Designing a nanobody against 5-formyltetrahydrofolate cyclo-ligase

This site on 5-formyltetrahydrofolate cyclo-ligase from Gammaproteobacteria poses a problem of mixed chemistry. Its helices and loops set greasy side chains among amides, acids and bases, so a binder must cover nonpolar surface without stranding polar groups. The binder here is a nanobody. All structures and outcomes come from computer prediction, and none has been confirmed by experiment.

Target sequence: MNQDLHKLRTQLKARRALLSDQYIETASQKFSDNFWQMQFTKRAQRIAVYMPTRGEIDCQPIIDMAWMRKKRIFAPILRGKQINFAPLNPDSKLVLNRYNILEPVYSKCSLIKPRQLDIVIVPLLAFDSNLNRLGMGGGYYDRSFAFSKTNLHWRHPRLVGAAYSFQHVDSLQPTSWDVPLHCVITEKESVGSY

Starting nanobody: QVQLQESGGGLVQPGGSLRLSCAASGLTFRIYAMGWFRQAPGKEREFVAMIQWKSGSTDYADSVKGRFTISRDNGKNTVYLQMDSLKPEDTAVYYCAAPYMEVDSSRVYQYKRSWGQGTQVTVSS

Backbone model:
Amino acid sequence: MNQDLHKLRTQLKARRALLSDQYIETASQKFSDNFWQMQFTKRAQRIAVYMPTRGEIDCQPIIDMAWMRKKRIFAPILRGKQINFAPLNPDSKLVLNRYNILEPVYSKCSLIKPRQLDIVIVPLLAFDSNLNRLGMGGGYYDRSFAFSKTNLHWRHPRLVGAAYSFQHVDSLQPTSWDVPLHCVITEKESVGSY
Amino acid sequence: QVQLQESGGGLVQPGGSLRLSCAASGLTFRIYAMGWFRQAPGKEREFVAMIQWKSGSTDYADSVKGRFTISRDNGKNTVYLQMDSLKPEDTAVYYCAAPYMEVDSSRVYQYKRSWGQGTQVTVSS
Repeated sequence: MNQDLHKLRTQLKARRALLSDQYIETASQKFSDNFWQMQFTKRAQRIAVYMPTRGEIDCQPIIDMAWMRKKRIFAPILRGKQINFAPLNPDSKLVLNRYNILEPVYSKCSLIKPRQLDIVIVPLLAFDSNLNRLGMGGGYYDRSFAFSKTNLHWRHPRLVGAAYSFQHVDSLQPTSWDVPLHCVITEKESVGSY
Repeated sequence: QVQLQESGGGLVQPGGSLRLSCAASGLTFRIYAMGWFRQAPGKEREFVAMIQWKSGSTDYADSVKGRFTISRDNGKNTVYLQMDSLKPEDTAVYYCAAPYMEVDSSRVYQYKRSWGQGTQVTVSS
């Protein structure tokens, strides 16, 4: 069971590593187009993105359009076992964290808590049609958004998975601590509600 | 730094056409997109069109779809905005912009956006 997930992670990471820069850029623009077509994005003002690792679908087109539309963008920072979010502005400075992922330079008073966000774009390695996801294995998003499971009427933040269409697998087994996604958006489609 | 120079603005009658160009120089290999924005008198600057640097994928504001076309030349250092079926509402200063990321010797990364000086487009009978 754990060996099956480990094999799947390895296979999908390897496929991502083979993507050309041009493929990533094209898919990332289409992903952004599909994201902004969703009705729930029209009223959203505080949107958290992720800074990509090698081969991940890139949020940069979403970031650029959000800045043009005067929406606030936030990027994750690791604080202990949790994620907090710092503003990402058109003139932000960023440094690599201990996992070689870019984090914006921030002041503590500028941090925003997960509950304060309207939309959170969540990276993943795989997803299925029931919106189960396979992450990198660190559990940071599940821990940081666990509160959304205890309030069935919680409207914010909406968790939006970001993926390539080839990351759509037949089925994944959820666990009791997995935080559900509102939808998954790829370069080809949106999967789930709304 | 990335430096941008626009040209091609002017006075045109409603229904007419103009072609704007924007030449980029400097650290152009760090550009990931180029685009056009406009600012009418008394209004905030608004997005018009954008083209991705490598893929050539384009995006447009709803107000200009079907009338404006963004493109880039084979040299990849110049973008164009073909503006057809111009309306008085299109009157504005048009700015070229290029977002990019800079990294210094201390491995601090920074988002930057270069802007051109702007070129006036006036649509009037």

Residues are numbered sequentially along each chain, not by an antibody scheme. In the starting model, the binder's CDR1 meets target Q60 and D64, CDR2 lies by target E25 and Q29, the framework covers target M68, and CDR3 runs along target residues 91 to 94. Each step mutates the running best and is compared with it.

What happens with K54Y in CDR2 and Y109I in CDR3? The variant is a poorer predicted binder. Binder K54 originally forms a salt bridge with target D21 and a backbone hydrogen bond to E25, while binder Y109 pairs backbones with target L94 and rests against L94, L96 and L102. The mutations remove a charge and an aromatic ring, and either loss could matter. The variant cannot be placed reliably, so its contacts are unknown.

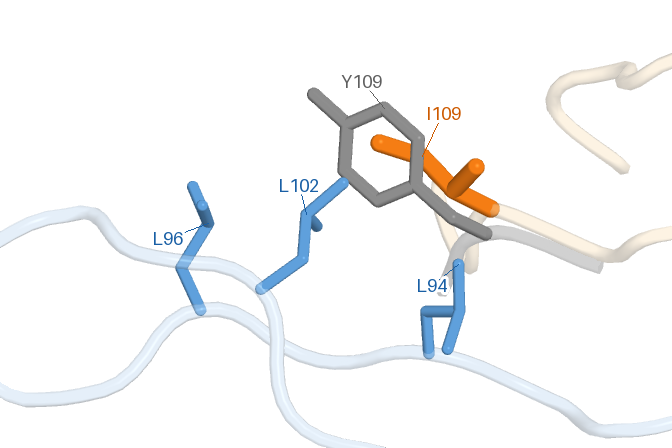
Binder Y109I beside target L94, L96 and L102, with the old side chain in gray, the new one in orange and target residues in blue. The close-ups each come from a single predicted structure, whose polar contacts are dashed; the description keeps to bonds found in a majority of the models.

How does Y111R, in CDR3, fare? It underperforms in silico. Binder Y111 lies against target Q60, W67, L88 and L94, hydrogen bonds to Q60 and pairs backbones with S92. Arginine yields no dependable pose, probably because a flexible, charged chain is a poor substitute for a flat ring in this largely nonpolar niche.

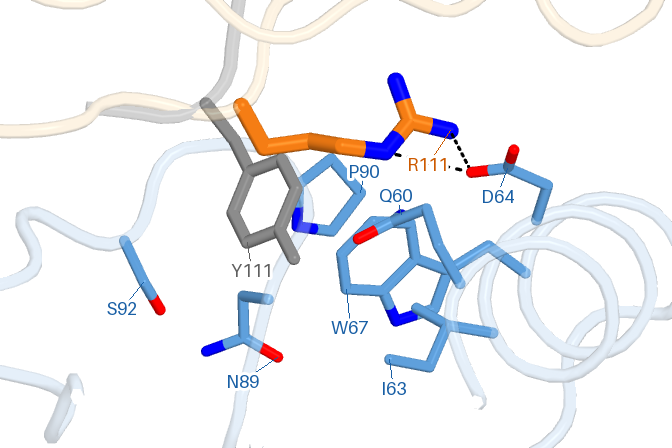
Binder Y111R with target Q60, D64, W67 and nearby residues.

What about reversing a CDR3 charge with R113E? The calculation disfavors it. Binder R113 only grazes target W67, yet the glutamate variant has no trustworthy placement. So faint a contact does not explain the result.

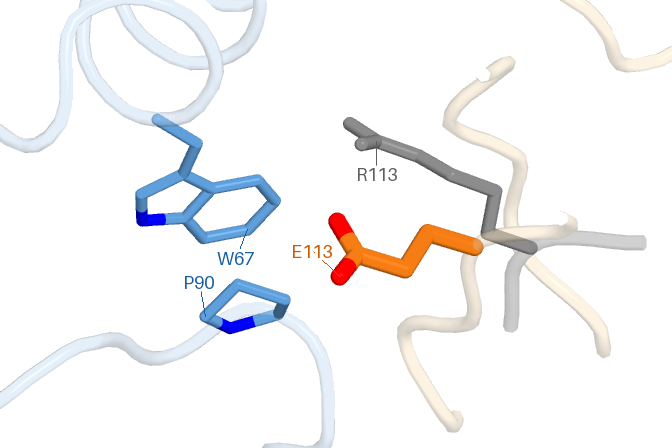
Binder R113E with target W67 and P90.

What do S55Y in CDR2 and Y111Q do together? They are predicted to weaken binding, and the pose becomes uncertain. Binder S55 sits against target E25 and T26, with a backbone hydrogen bond to E25, and a tyrosine may crowd that spot. Glutamine at 111 can hydrogen bond but has no ring to lay against target W67. The effects cannot be separated, and the starting design remains the running best.

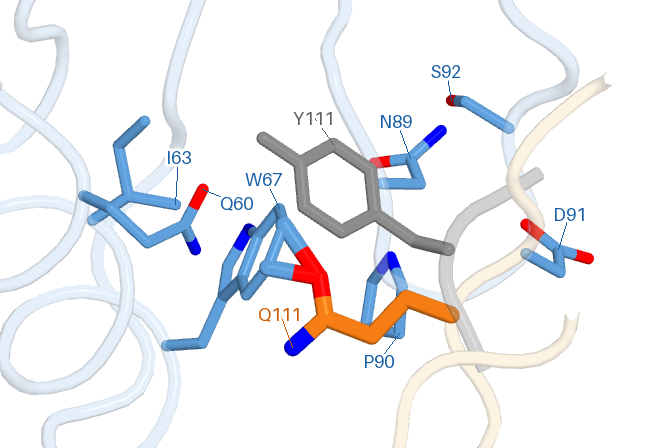
Binder Y111Q with target Q60, W67, S92 and their neighbors.

What follows from P99I, near the base of CDR3? It is expected to enhance affinity greatly, and it becomes the running best. The proline makes no lasting contact, whereas the isoleucine packs against target W67 and M68. Its branched hydrocarbon probably suits this exposed nonpolar stretch of helix, and removing proline may also free the backbone.

The wider interface shifts too. Binder A33 now touches target D64, binder F47 reaches target R69, and binder R45 gains a backbone hydrogen bond to target K70. Binder K54 and S55 give up their backbone hydrogen bonds to target E25.

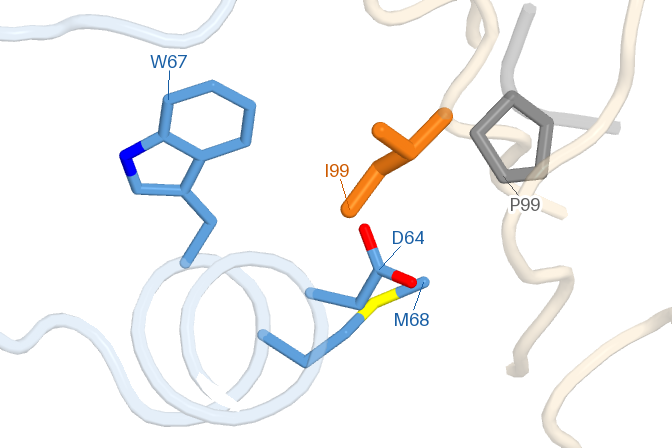
Binder P99I with target D64, W67 and M68.

How does the new running best respond to Y111P with R113K? The variant is a far poorer predicted binder, with no reliable pose. In the running best, binder Y111 also contacts target P90, and binder R113 touches P90 and hydrogen bonds to the backbone of target W67. Proline lacks both the aromatic ring and a backbone NH, while lysine lacks arginine's broad hydrogen-bonding head. Either change could contribute.

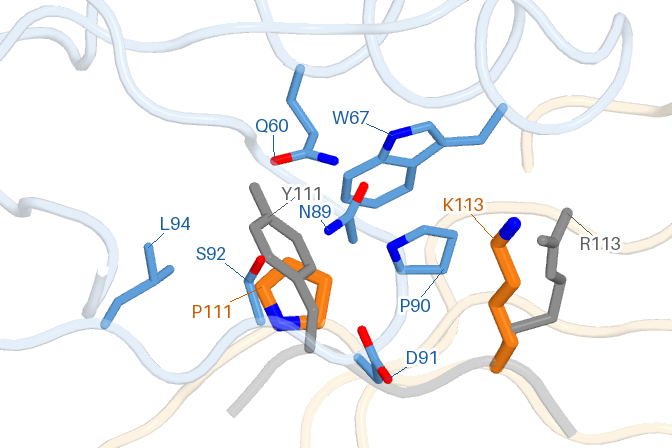
Binder Y111P and R113K, laid onto the earlier design's pose, with target Q60, W67, P90, S92 and L94.

What does Y111L do alone? It is strongly disfavored by the calculation, and no convincing complex emerges. Leucine is hydrophobic, but it can neither hydrogen bond to target Q60 nor match the tyrosine's flat face against W67, L88, P90 and L94. Greasiness alone seems insufficient here.

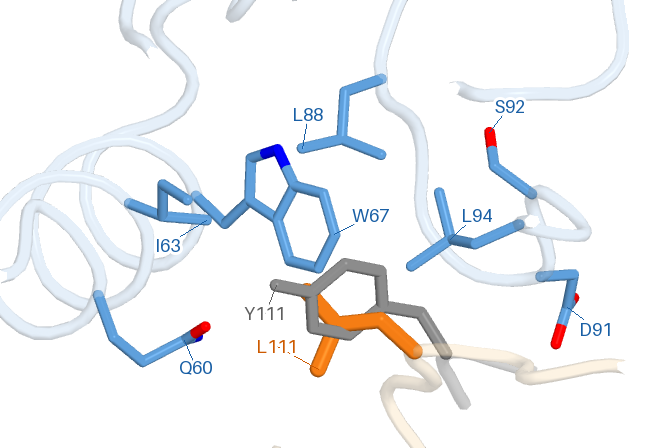
Binder Y111L with target Q60, W67, L88 and L94.

And Y32A in CDR1, combined with Y111H? This pair underperforms badly in silico, again without a dependable placement. Binder Y32 and Y111 both lie against target Q60. Alanine removes one ring, and histidine makes the other smaller and more polar, so together they may leave this part of the site poorly covered.

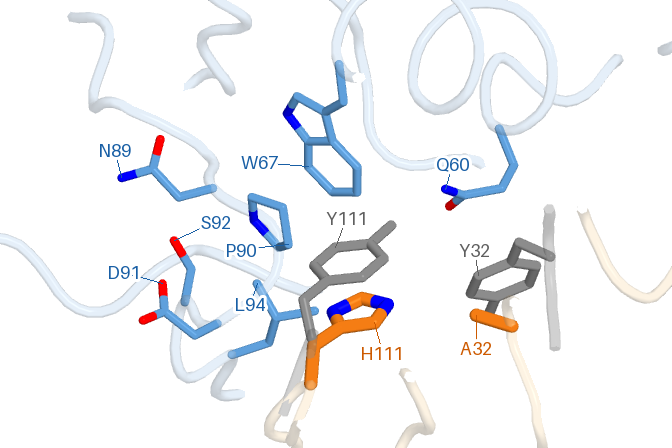
Binder Y111H and Y32A with target Q60, W67, P90 and L94.

Where do D59A in CDR2 and Y111F lead? They are expected to reduce affinity, though less severely. Binder F111 keeps the tyrosine's packing and its backbone pairing with target S92, losing only the hydrogen bond to Q60. Binder A59 still touches target M65 but forfeits the salt bridge to R69. A six-membered aromatic ring appears able to hold the pose, and the setback could come from either missing polar contact.

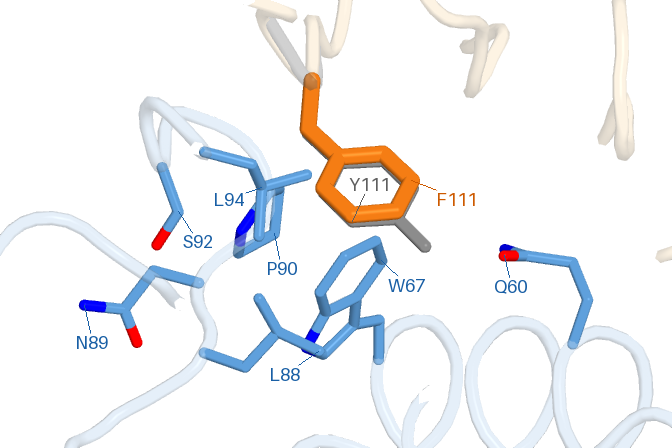
Binder Y111F with target Q60, W67, L88, P90 and L94.

What comes of Y32F with R107G in CDR3? The variant outperforms the running best in silico and replaces it. Binder F32 leans on target Q60 just as the tyrosine does. Binder R107 touches target L96 and hydrogen bonds to N100 and the backbones of L96 and N97, whereas glycine makes no persistent contact. Elsewhere, binder Q52 gains packing on target D64, and binder Q110 loses a hydrogen bond to the backbone of target S92. These contacts do not account for the gain, although glycine might let the loop settle more easily.

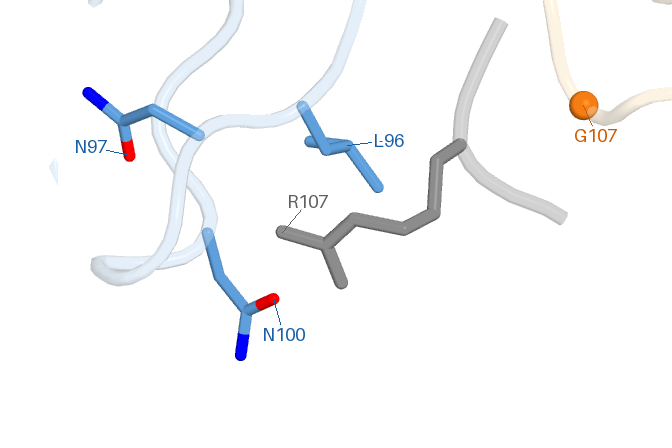
Binder R107G with target L96, N97 and N100.

How do Q52S in CDR2 and R113K compare? They are predicted to weaken binding sharply. Binder Q52 packs against target P61 and D64 and hydrogen bonds to the P61 backbone. The shorter serine bonds to target Q29 instead, while binder S57 loses its own bond to Q29. Binder K113 stays on target P90 but drops the hydrogen bond to W67. Lost reach at position 52 is a plausible cause, though it is not tested alone.

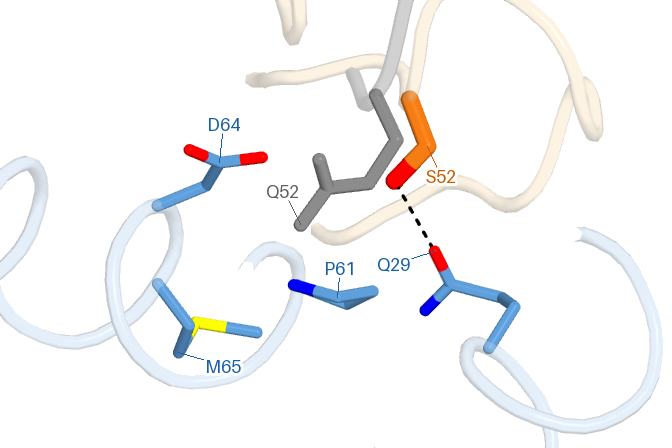
Binder Q52S with target Q29, P61, D64 and M65.

What is the effect of Y100T and R113M, both in CDR3? The result is a better predicted binder, and both mutations carry forward. Neither residue at binder position 100 holds a steady target contact. Binder M113 keeps the packing on target P90 and trades the hydrogen bond to W67 for backbone pairing with P90, so that bond to W67 appears dispensable. Binder M101 also takes over from Y109 in packing on target L94. A subtle reseating of the loop may explain the gain, but neither mutation can be credited alone.

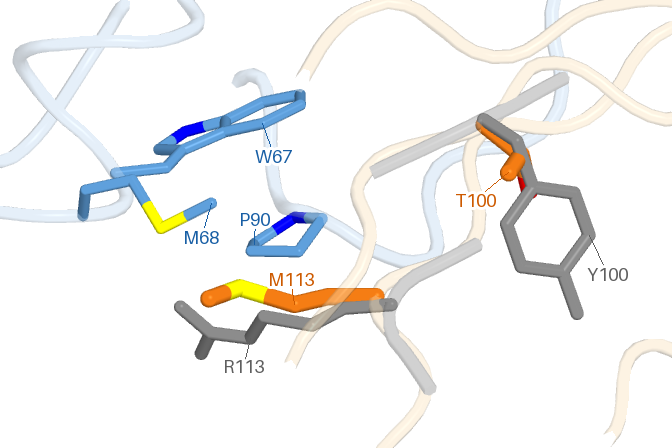
Binder R113M and Y100T with target W67, M68 and P90.

What about F32Y together with K54R? Predicted binding is essentially unchanged, and the running best stays. Either ring at binder position 32 rests on target Q60. Binder R54 keeps the lysine's contact with target E25 and adds a salt bridge, perhaps too exposed to water to be worth much.

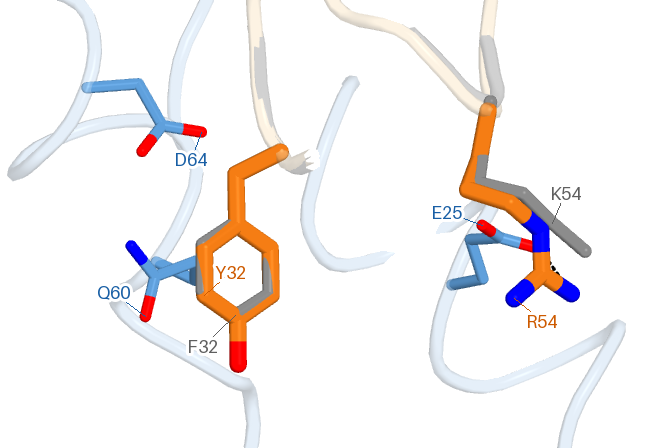
Binder F32Y and K54R with target E25, Q60 and D64.

How does the design take I99T with Y111E? The calculation disfavors them heavily. Binder T99 hydrogen bonds to target D64 but abandons the isoleucine's packing on D64, W67 and M68. Binder E111 still bonds to target Q60 and touches W67, but no longer covers L88, P90 or L94. Binder K112 gains a salt bridge with target D91 while losing its backbone pairing with P90. The new polar contacts apparently cannot repay the lost nonpolar ones.

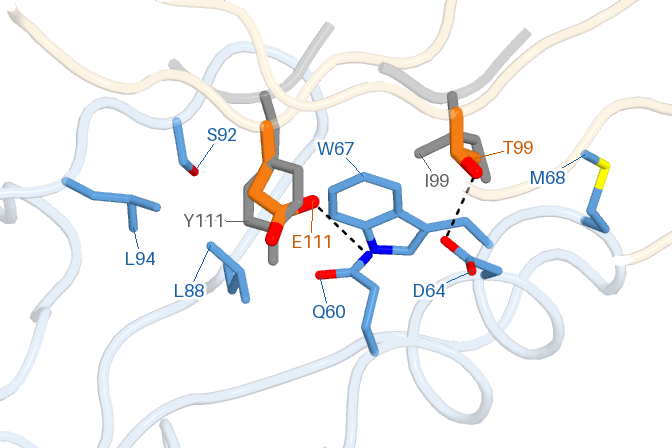
Binder Y111E and I99T with target Q60, D64, W67, M68, L88 and L94.

What do F32V and S57D, the latter in CDR2, bring? They are expected to reduce affinity by a wide margin. Binder V32 still touches target Q60, and binder D57 keeps the serine's hydrogen bond to target Q29, but its negative charge sits close to target D33. Binder I99 also loses contact with target D64, and Y109 replaces M101 against target L94. Charge repulsion, the missing ring or both may be responsible.

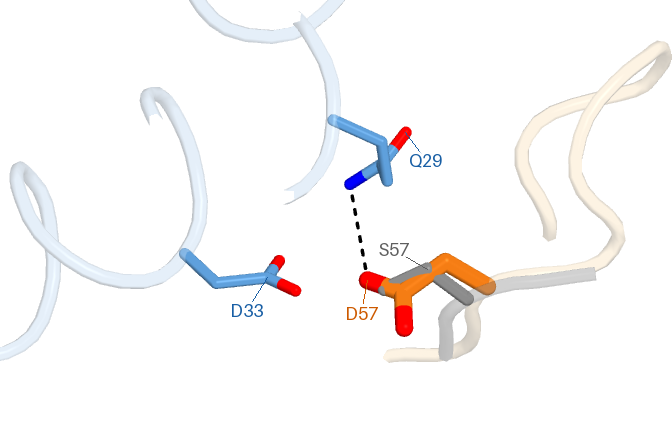
Binder S57D with target Q29 and D33.

The overall best design carries Y32F, P99I, Y100T, R107G and R113M. It is a far better predicted binder than the start, and its interface is modelled with confidence.

Final nanobody: QVQLQESGGGLVQPGGSLRLSCAASGLTFRIFAMGWFRQAPGKEREFVAMIQWKSGSTDYADSVKGRFTISRDNGKNTVYLQMDSLKPEDTAVYYCAAITMEVDSSGVYQYKMSWGQGTQVTVSS

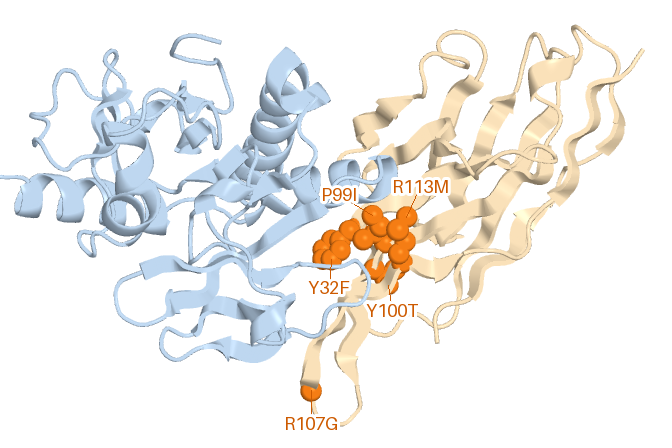
The whole final complex, with the target in pale blue, the binder in pale orange and side chains that differ from the start as orange spheres.

So what does this target want from a binder? Above all, the predictions favor nonpolar cover for target W67 and M68, supplied by isoleucine at binder position 99 alongside framework F37 and F47 and CDR2's M50. They also favor tyrosine at 111, its ring among target W67, L88, P90 and L94 and its hydroxyl available to Q60. CDR3 further anchors itself through backbone pairing with target P90, S92 and L94.

With less certainty, since these changes come in pairs, the predictions favor an aromatic ring at binder position 32, glutamine at 52 to reach target P61, and aspartate at 59 facing target R69. They accommodate glycine at 107, threonine at 100 and methionine at 113. They argue against replacing binder Y111, putting glutamate at 113, bringing an acid near target D33, or trading nonpolar packing for extra polar bonds.